Biochemist: The target is a TfoX N-terminal domain-containing protein from Methylocystis.

Target sequence: MASDPALVERLRSILANHPHVEARRMFGGVCFTLNGNMCVGVHNKNLILRVGETRAEELLTREGVMPMDLTGKVMKGRATILPEAIRTDAQLTSYTQFAVDFVETLSPK

Starting nanobody, numbered sequentially along the chain: QLQLQESGPGLVKPSETLSLTCTVSGGSIGERYVLDGWIRQPPGKGLEWIGHISSRGFPRYNPSLENRVTISVDTSKNQFSLKLSSVTAADTAVYYCARKEPYTSGNVGPRIKYRGQGTLVTVSS

Structure prediction before any mutation:
Amino acid sequence: MASDPALVERLRSILANHPHVEARRMFGGVCFTLNGNMCVGVHNKNLILRVGETRAEELLTREGVMPMDLTGKVMKGRATILPEAIRTDAQLTSYTQFAVDFVETLSPK
Amino acid sequence: QLQLQESGPGLVKPSETLSLTCTVSGGSIGERYVLDGWIRQPPGKGLEWIGHISSRGFPRYNPSLENRVTISVDTSKNQFSLKLSSVTAADTAVYYCARKEPYTSGNVGPRIKYRGQGTLVTVSS
Repeated sequence: MASDPALVERLRSILANHPHVEARRMFGGVCFTLNGNMCVGVHNKNLILRVGETRAEELLTREGVMPMDLTGKVMKGRATILPEAIRTDAQLTSYTQFAVDFVETLSPK
Repeated sequence: QLQLQESGPGLVKPSETLSLTCTVSGGSIGERYVLDGWIRQPPGKGLEWIGHISSRGFPRYNPSLENRVTISVDTSKNQFSLKLSSVTAADTAVYYCARKEPYTSGNVGPRIKYRGQGTLVTVSS
């Protein structure tokens, strides 16, 4: 099934103070856009980040981080964060901030 | 077929720097989404992860060793390296270079897909 409601609510709480964030159903799960651009998402129990190619490559050195592969093809500039790497709200906030920082550099849609 | 081969001195004096090189053949050190790195097995003990480095040069190290470890990449020679400073007898071990492939969908953790034969490094006066 598409997304873990608990993780979605944790993200909603973290993003509550960010203007122009909207929740959408995408990728078989829930996606939060920032200024119309995909930013973070939830697929099953995993956090999906859009962080750009350089940050994605760096994050892949960490435990509990893997490439995003929803279509059988790795999506550049994105990363999948497993539940064990986001057990605390501090961890979830830290990972979410990487995506916010990157997406804020993109042109609004 | 991808092969990894360790090279370097088998004997290192205490307080000096252990230095090893892993030569990659049958593949590229610049391959995306792989992590090239080092593990070791002290005598009579299990395997210990030392660290790894991404194709774009981002390293990550075992926290217990991170202040003494450097892993580097030399793309012109298709090699990556280990330097472990200030060695003691506790650093005596068989050292293996290894390549981890990324998690796949549904996979819980990275797994070592390729590993060298290992090289014994002894720290002794």

Structural biologist: All structures and binding changes here are computed predictions, not laboratory measurements.

Biochemist: Does binding rise after Y103->F, in the nanobody's CDR3?

Structural biologist: No, it is predicted to fall, so the starting design remains our template, the best so far. Y103 rests against target M66, and with phenylalanine the nanobody has no reliable placement. Only a hydroxyl is removed, and the contacts don't explain why that matters.

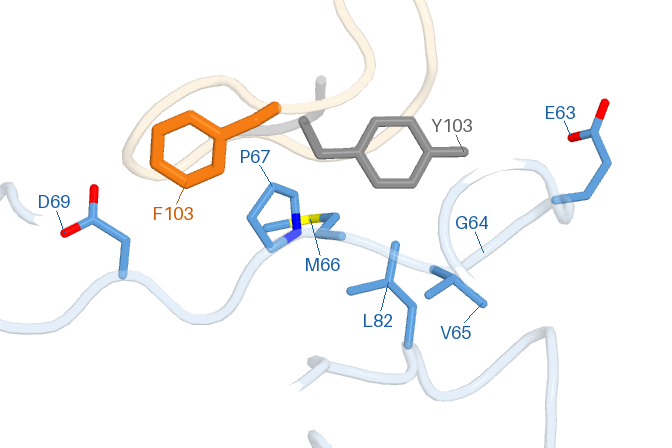
Y103->F near target M66 and P67, with the old side chain gray, the new one orange and target residues blue. These views use one predicted model apiece and draw its polar contacts as dashes; only those that persist from model to model count as bonds in the text.

Biochemist: How does P102->Y together with Y103->F change affinity?

Structural biologist: It probably raises it, and this CDR3 mutant becomes the template. Proline touches only target P67, whereas tyrosine also reaches L60 and M66 and hydrogen-bonds to the backbone of L60 and V65. F103 makes no lasting contact. Since Y103->F alone does worse, the gain points to Y102 in this setting.

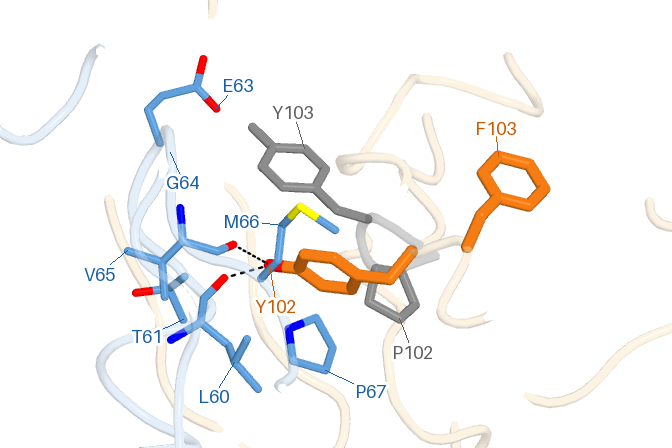
P102->Y and Y103->F beside target L60, V65, M66 and P67.

Biochemist: Does the CDR1 mutant L35->Q lose or gain affinity?

Structural biologist: It loses a great deal of predicted affinity. L35 sits against T61 on a target helix, and the mutant has no convincing binding mode. Glutamine's polar amide may be a poor substitute for a hydrocarbon surface there.

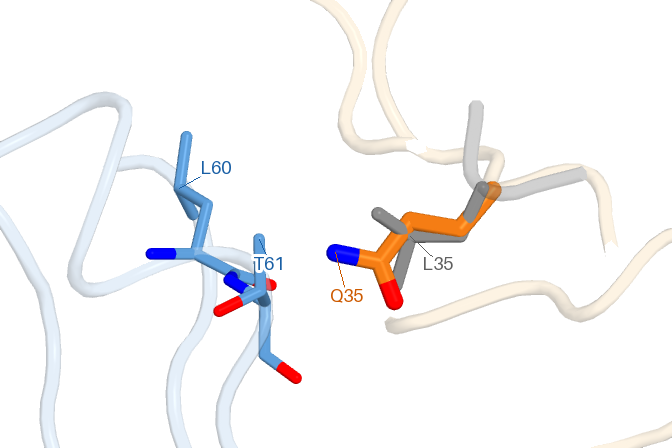
L35->Q overlaid on the earlier pose, with target L60 and T61.

Biochemist: Claim: R60->F, in CDR2, binds better than the template. Agree or disagree?

Structural biologist: Disagree; it is expected to bind far worse. Nanobody R60 hydrogen-bonds to target T61 and lies against T61 and R62. With phenylalanine the arrangement of the complex becomes uncertain, perhaps because a rigid, nonpolar ring cannot supply that bond.

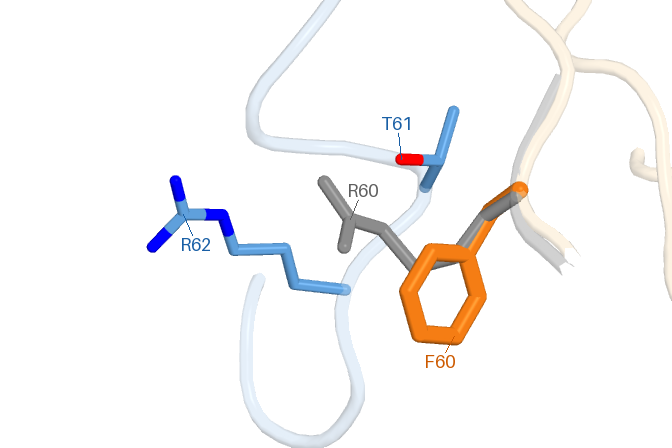
R60->F overlaid on the earlier pose, with target T61 and R62.

Biochemist: Y33->T, in CDR1, would impair recognition. True?

Structural biologist: True, predicted recognition suffers badly. Y33 covers a hydrophobic patch formed by target L60, P67 and V74, and the mutant cannot be placed with confidence. Threonine is probably too short to span that surface.

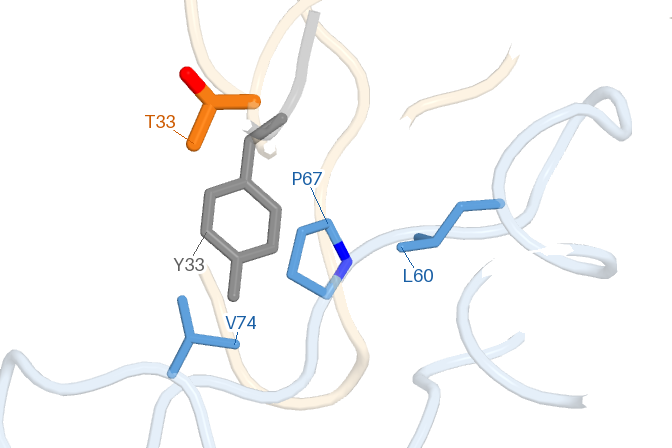
Y33->T overlaid on the earlier pose, with target L60, P67 and V74.

Biochemist: Does binding rise after F58->L, in CDR2?

Structural biologist: No, it falls sharply in the prediction. The F58 ring lies along the target helix at T54, E57 and E58, where even glutamates offer nonpolar stems. Leucine yields no dependable complex, suggesting that hydrophobicity is insufficient without a broad, flat face.

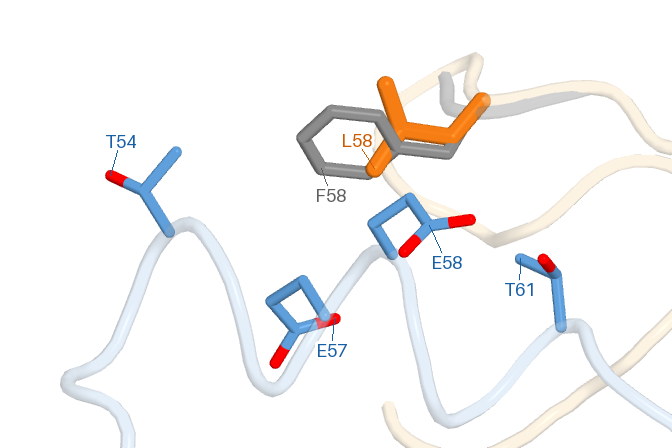
F58->L beside target T54, E57, E58 and T61.

Biochemist: How do the CDR2 swaps S54->A and F58->Q together change affinity?

Structural biologist: They probably lower it greatly. In the template, S54 only grazes target T61, while F58 covers the helix. The mutant's position is unresolved. Losing the ring would fit the leucine result, but this pair doesn't separate the two swaps.

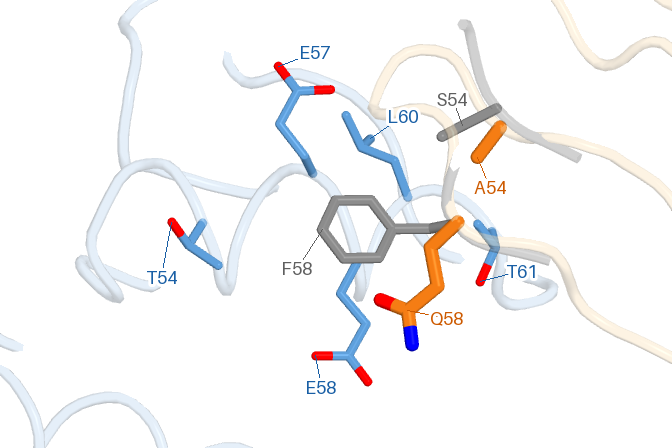
S54->A and F58->Q overlaid on the earlier pose, with target T54, E57, E58 and T61.

Biochemist: Does R60->N lose or gain affinity relative to the template?

Structural biologist: Neither; predicted affinity is about equal, and the template keeps R60. Asparagine still touches target T61 and hydrogen-bonds to its backbone. It gives up contact with target R62, but also avoids putting two positive charges together. Set beside phenylalanine, this suggests that hydrogen bonding matters more here than length or charge.

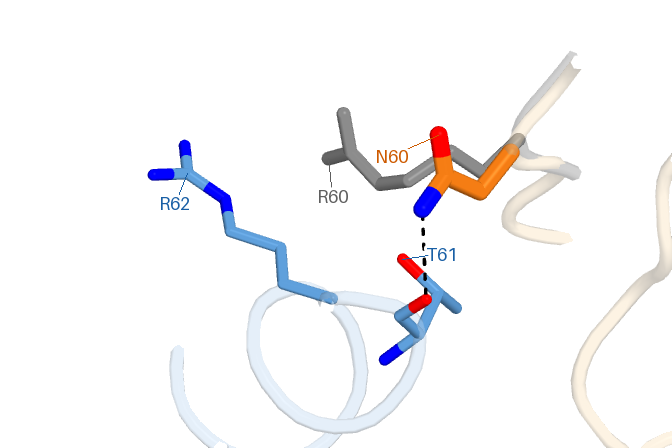
R60->N beside target T61 and R62.

Biochemist: Claim: P110->L, in CDR3, makes a better binder. Agree or disagree?

Structural biologist: Agree, it is predicted to bind better, and L110 joins the template. Proline has no consistent contact, while leucine brushes target E63 and M66. Such light contact hardly explains the gain; releasing proline's backbone constraint may also help the loop settle.

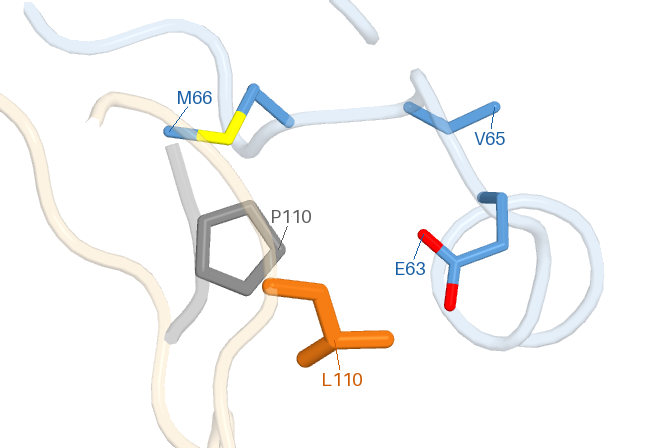
P110->L beside target E63, V65 and M66.

Biochemist: T104->Y, also in CDR3, would impair recognition. True?

Structural biologist: Not true; modelled recognition improves, so Y104 is carried forward. Threonine only skims target M66, whereas tyrosine rests against both M66 and D69. Nanobody V108 also gains contact with M66, although F58 loses target T54. The larger ring plausibly helps CDR3 cover that hydrophobic methionine on the target's strand.

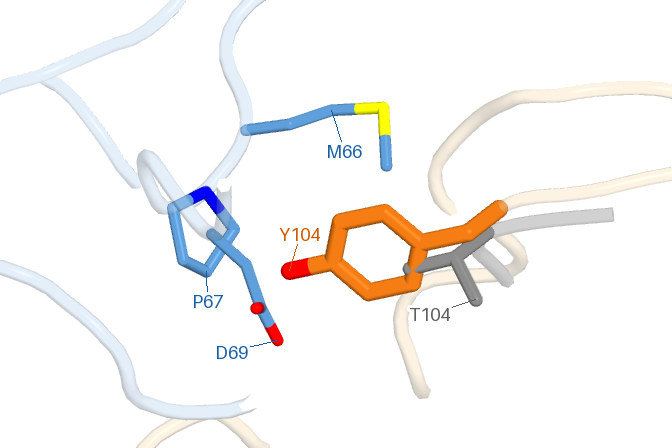
T104->Y beside target M66, P67 and D69.

Biochemist: Does binding rise after combining L35->T in CDR1 with Y102->W in CDR3?

Structural biologist: No, computed binding falls steeply, with no trustworthy placement. Threonine shortens the side chain that meets target T61. Tryptophan adds bulk by target L60, M66 and P67, where Y102 hydrogen-bonds to the L60 backbone. Either swap, or both, could be responsible.

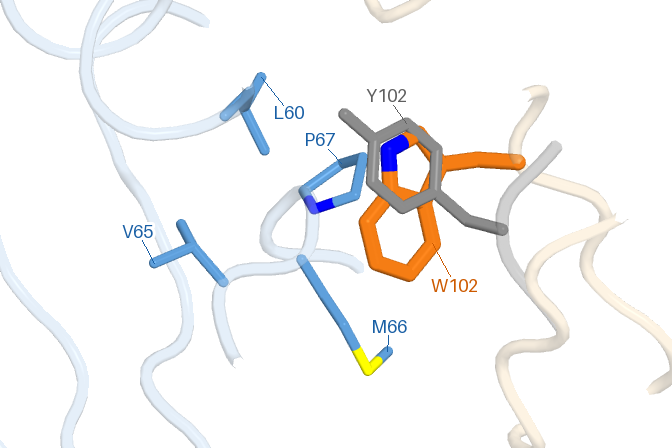
Y102->W beside target L60, V65, M66 and P67.

Biochemist: How do V108->L and G109->I, both in CDR3, change affinity?

Structural biologist: They probably lower it a lot. V108 nestles against target M66 and L82, which G109 scarcely reaches, and the mutant finds no clear docking position. Crowding or lost glycine flexibility could explain it, but neither swap is isolated.

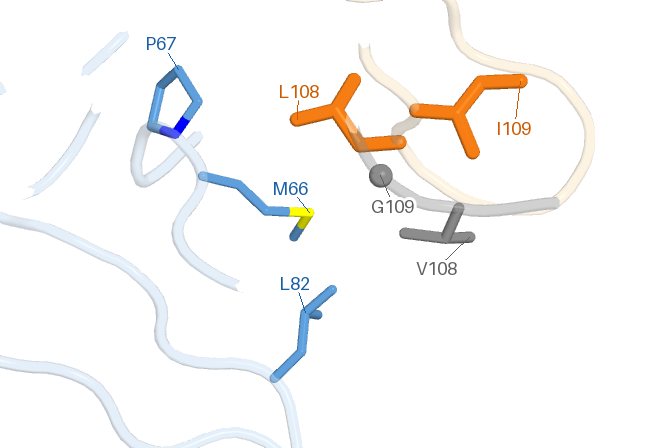
V108->L and G109->I beside target M66, P67 and L82.

Biochemist: Does Y102->M lose or gain affinity?

Structural biologist: It loses predicted affinity. Methionine still meets target M66 and P67, but drops the contact and backbone hydrogen bond with L60. Elsewhere, nanobody Y33 loses target L60 and V108 loses L82. Nanobody H52 gains packing against target T61 and R111 a salt bridge to E63, apparently without making up the difference.

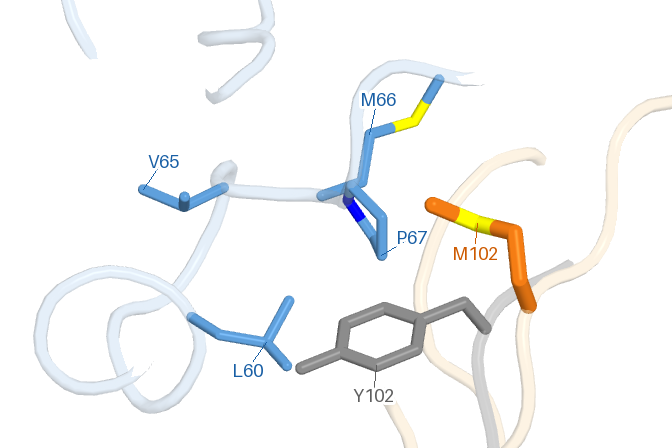
Y102->M beside target L60, V65, M66 and P67.

Biochemist: Claim: H52->L, in CDR2, binds better than the template. Agree or disagree?

Structural biologist: Disagree; it is modelled as binding far worse. Histidine hydrogen-bonds to the backbone of target T61, which leucine's side chain cannot do, and only a glancing contact remains. That bond looks important, since a new salt bridge from nanobody R60 to target E63 doesn't rescue the mutant.

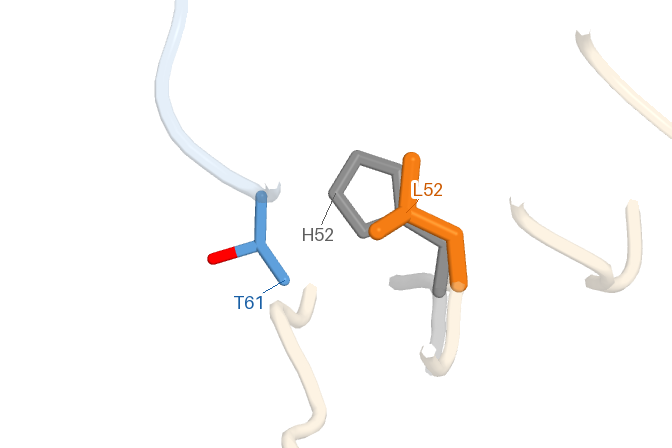
H52->L beside target T61.

Biochemist: Y104->F would impair recognition. True?

Structural biologist: True, recognition is expected to weaken, so Y104 stays. Phenylalanine retains target M66 and D69 and adds P67, while nanobody F58 regains target T54, so the contacts don't account for the loss. Tyrosine's hydroxyl may suit the polar surroundings of D69, though no hydrogen bond is evident.

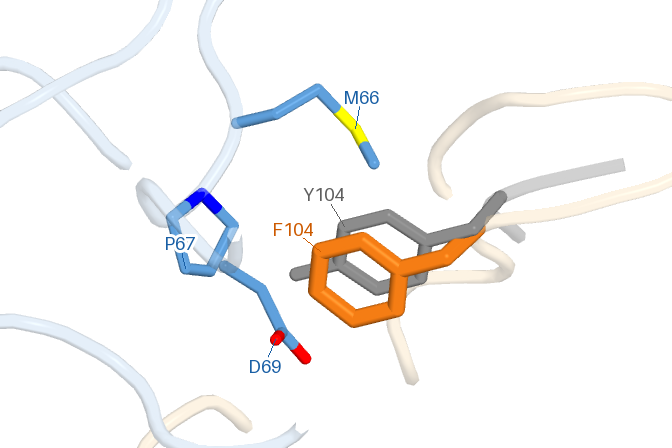
Y104->F beside target M66, P67 and D69.

Biochemist: Does binding rise after Y102->P?

Structural biologist: Yes, it is predicted to rise, and this mutant becomes the template. Proline keeps only target P67, giving up M66 and the L60 hydrogen bond, and nanobody Y33 also loses L60. However, nanobody R32 gains a salt bridge to target E53, L35 reaches L60, and H52 settles against T61. Tyrosine does better before Y104 and L110 arrive and proline afterwards, so the preference seems to depend on the surrounding loop. Proline's rigidity may now help seat it in a way flexible methionine cannot.

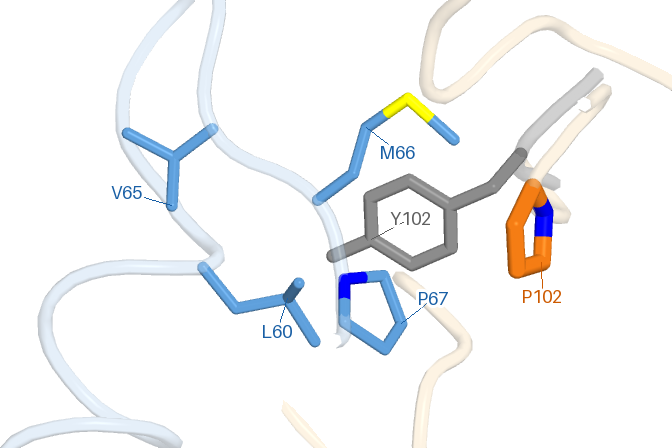
Y102->P beside target L60, V65, M66 and P67.

Biochemist: Which design is best overall?

Structural biologist: That last template, which differs from the start by Y103->F, T104->Y and P110->L. It is predicted to bind far better than the start, with a confidently modelled interface.

Its sequence: QLQLQESGPGLVKPSETLSLTCTVSGGSIGERYVLDGWIRQPPGKGLEWIGHISSRGFPRYNPSLENRVTISVDTSKNQFSLKLSSVTAADTAVYYCARKEPFYSGNVGLRIKYRGQGTLVTVSS

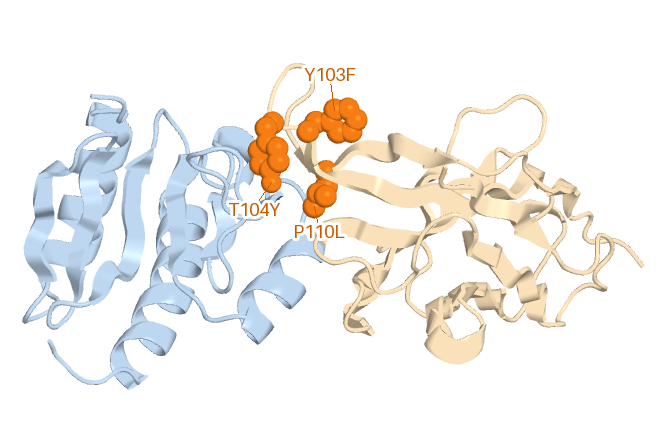
The whole final complex, with the target pale blue, the nanobody pale orange and side chains that differ from the start as orange spheres.

Biochemist: What does this target want from a binder?

Structural biologist: The predictions favor covering both the helix around target T61 and the strand around M66. On the helix, they favor aromatic F58, hydrophobic L35 and hydrogen bonds to target T61, supplied by H52 and by arginine or asparagine at nanobody position 60. Y33 provides a broad ring over target P67 and V74. Nanobody R32, R56 and R111 meet target E53, E57 and E63 respectively, though no swap tests them.

In CDR3, they favor tyrosine at 104 against target M66 and D69, leucine at 110, which ends up against target L60, and, with those present, proline at 102. They disfavor shrinking the rings at nanobody positions 33 and 58, making 35 polar, putting nonpolar residues at 52 or 60, removing the hydroxyl at 104, and enlarging 108 and 109 together.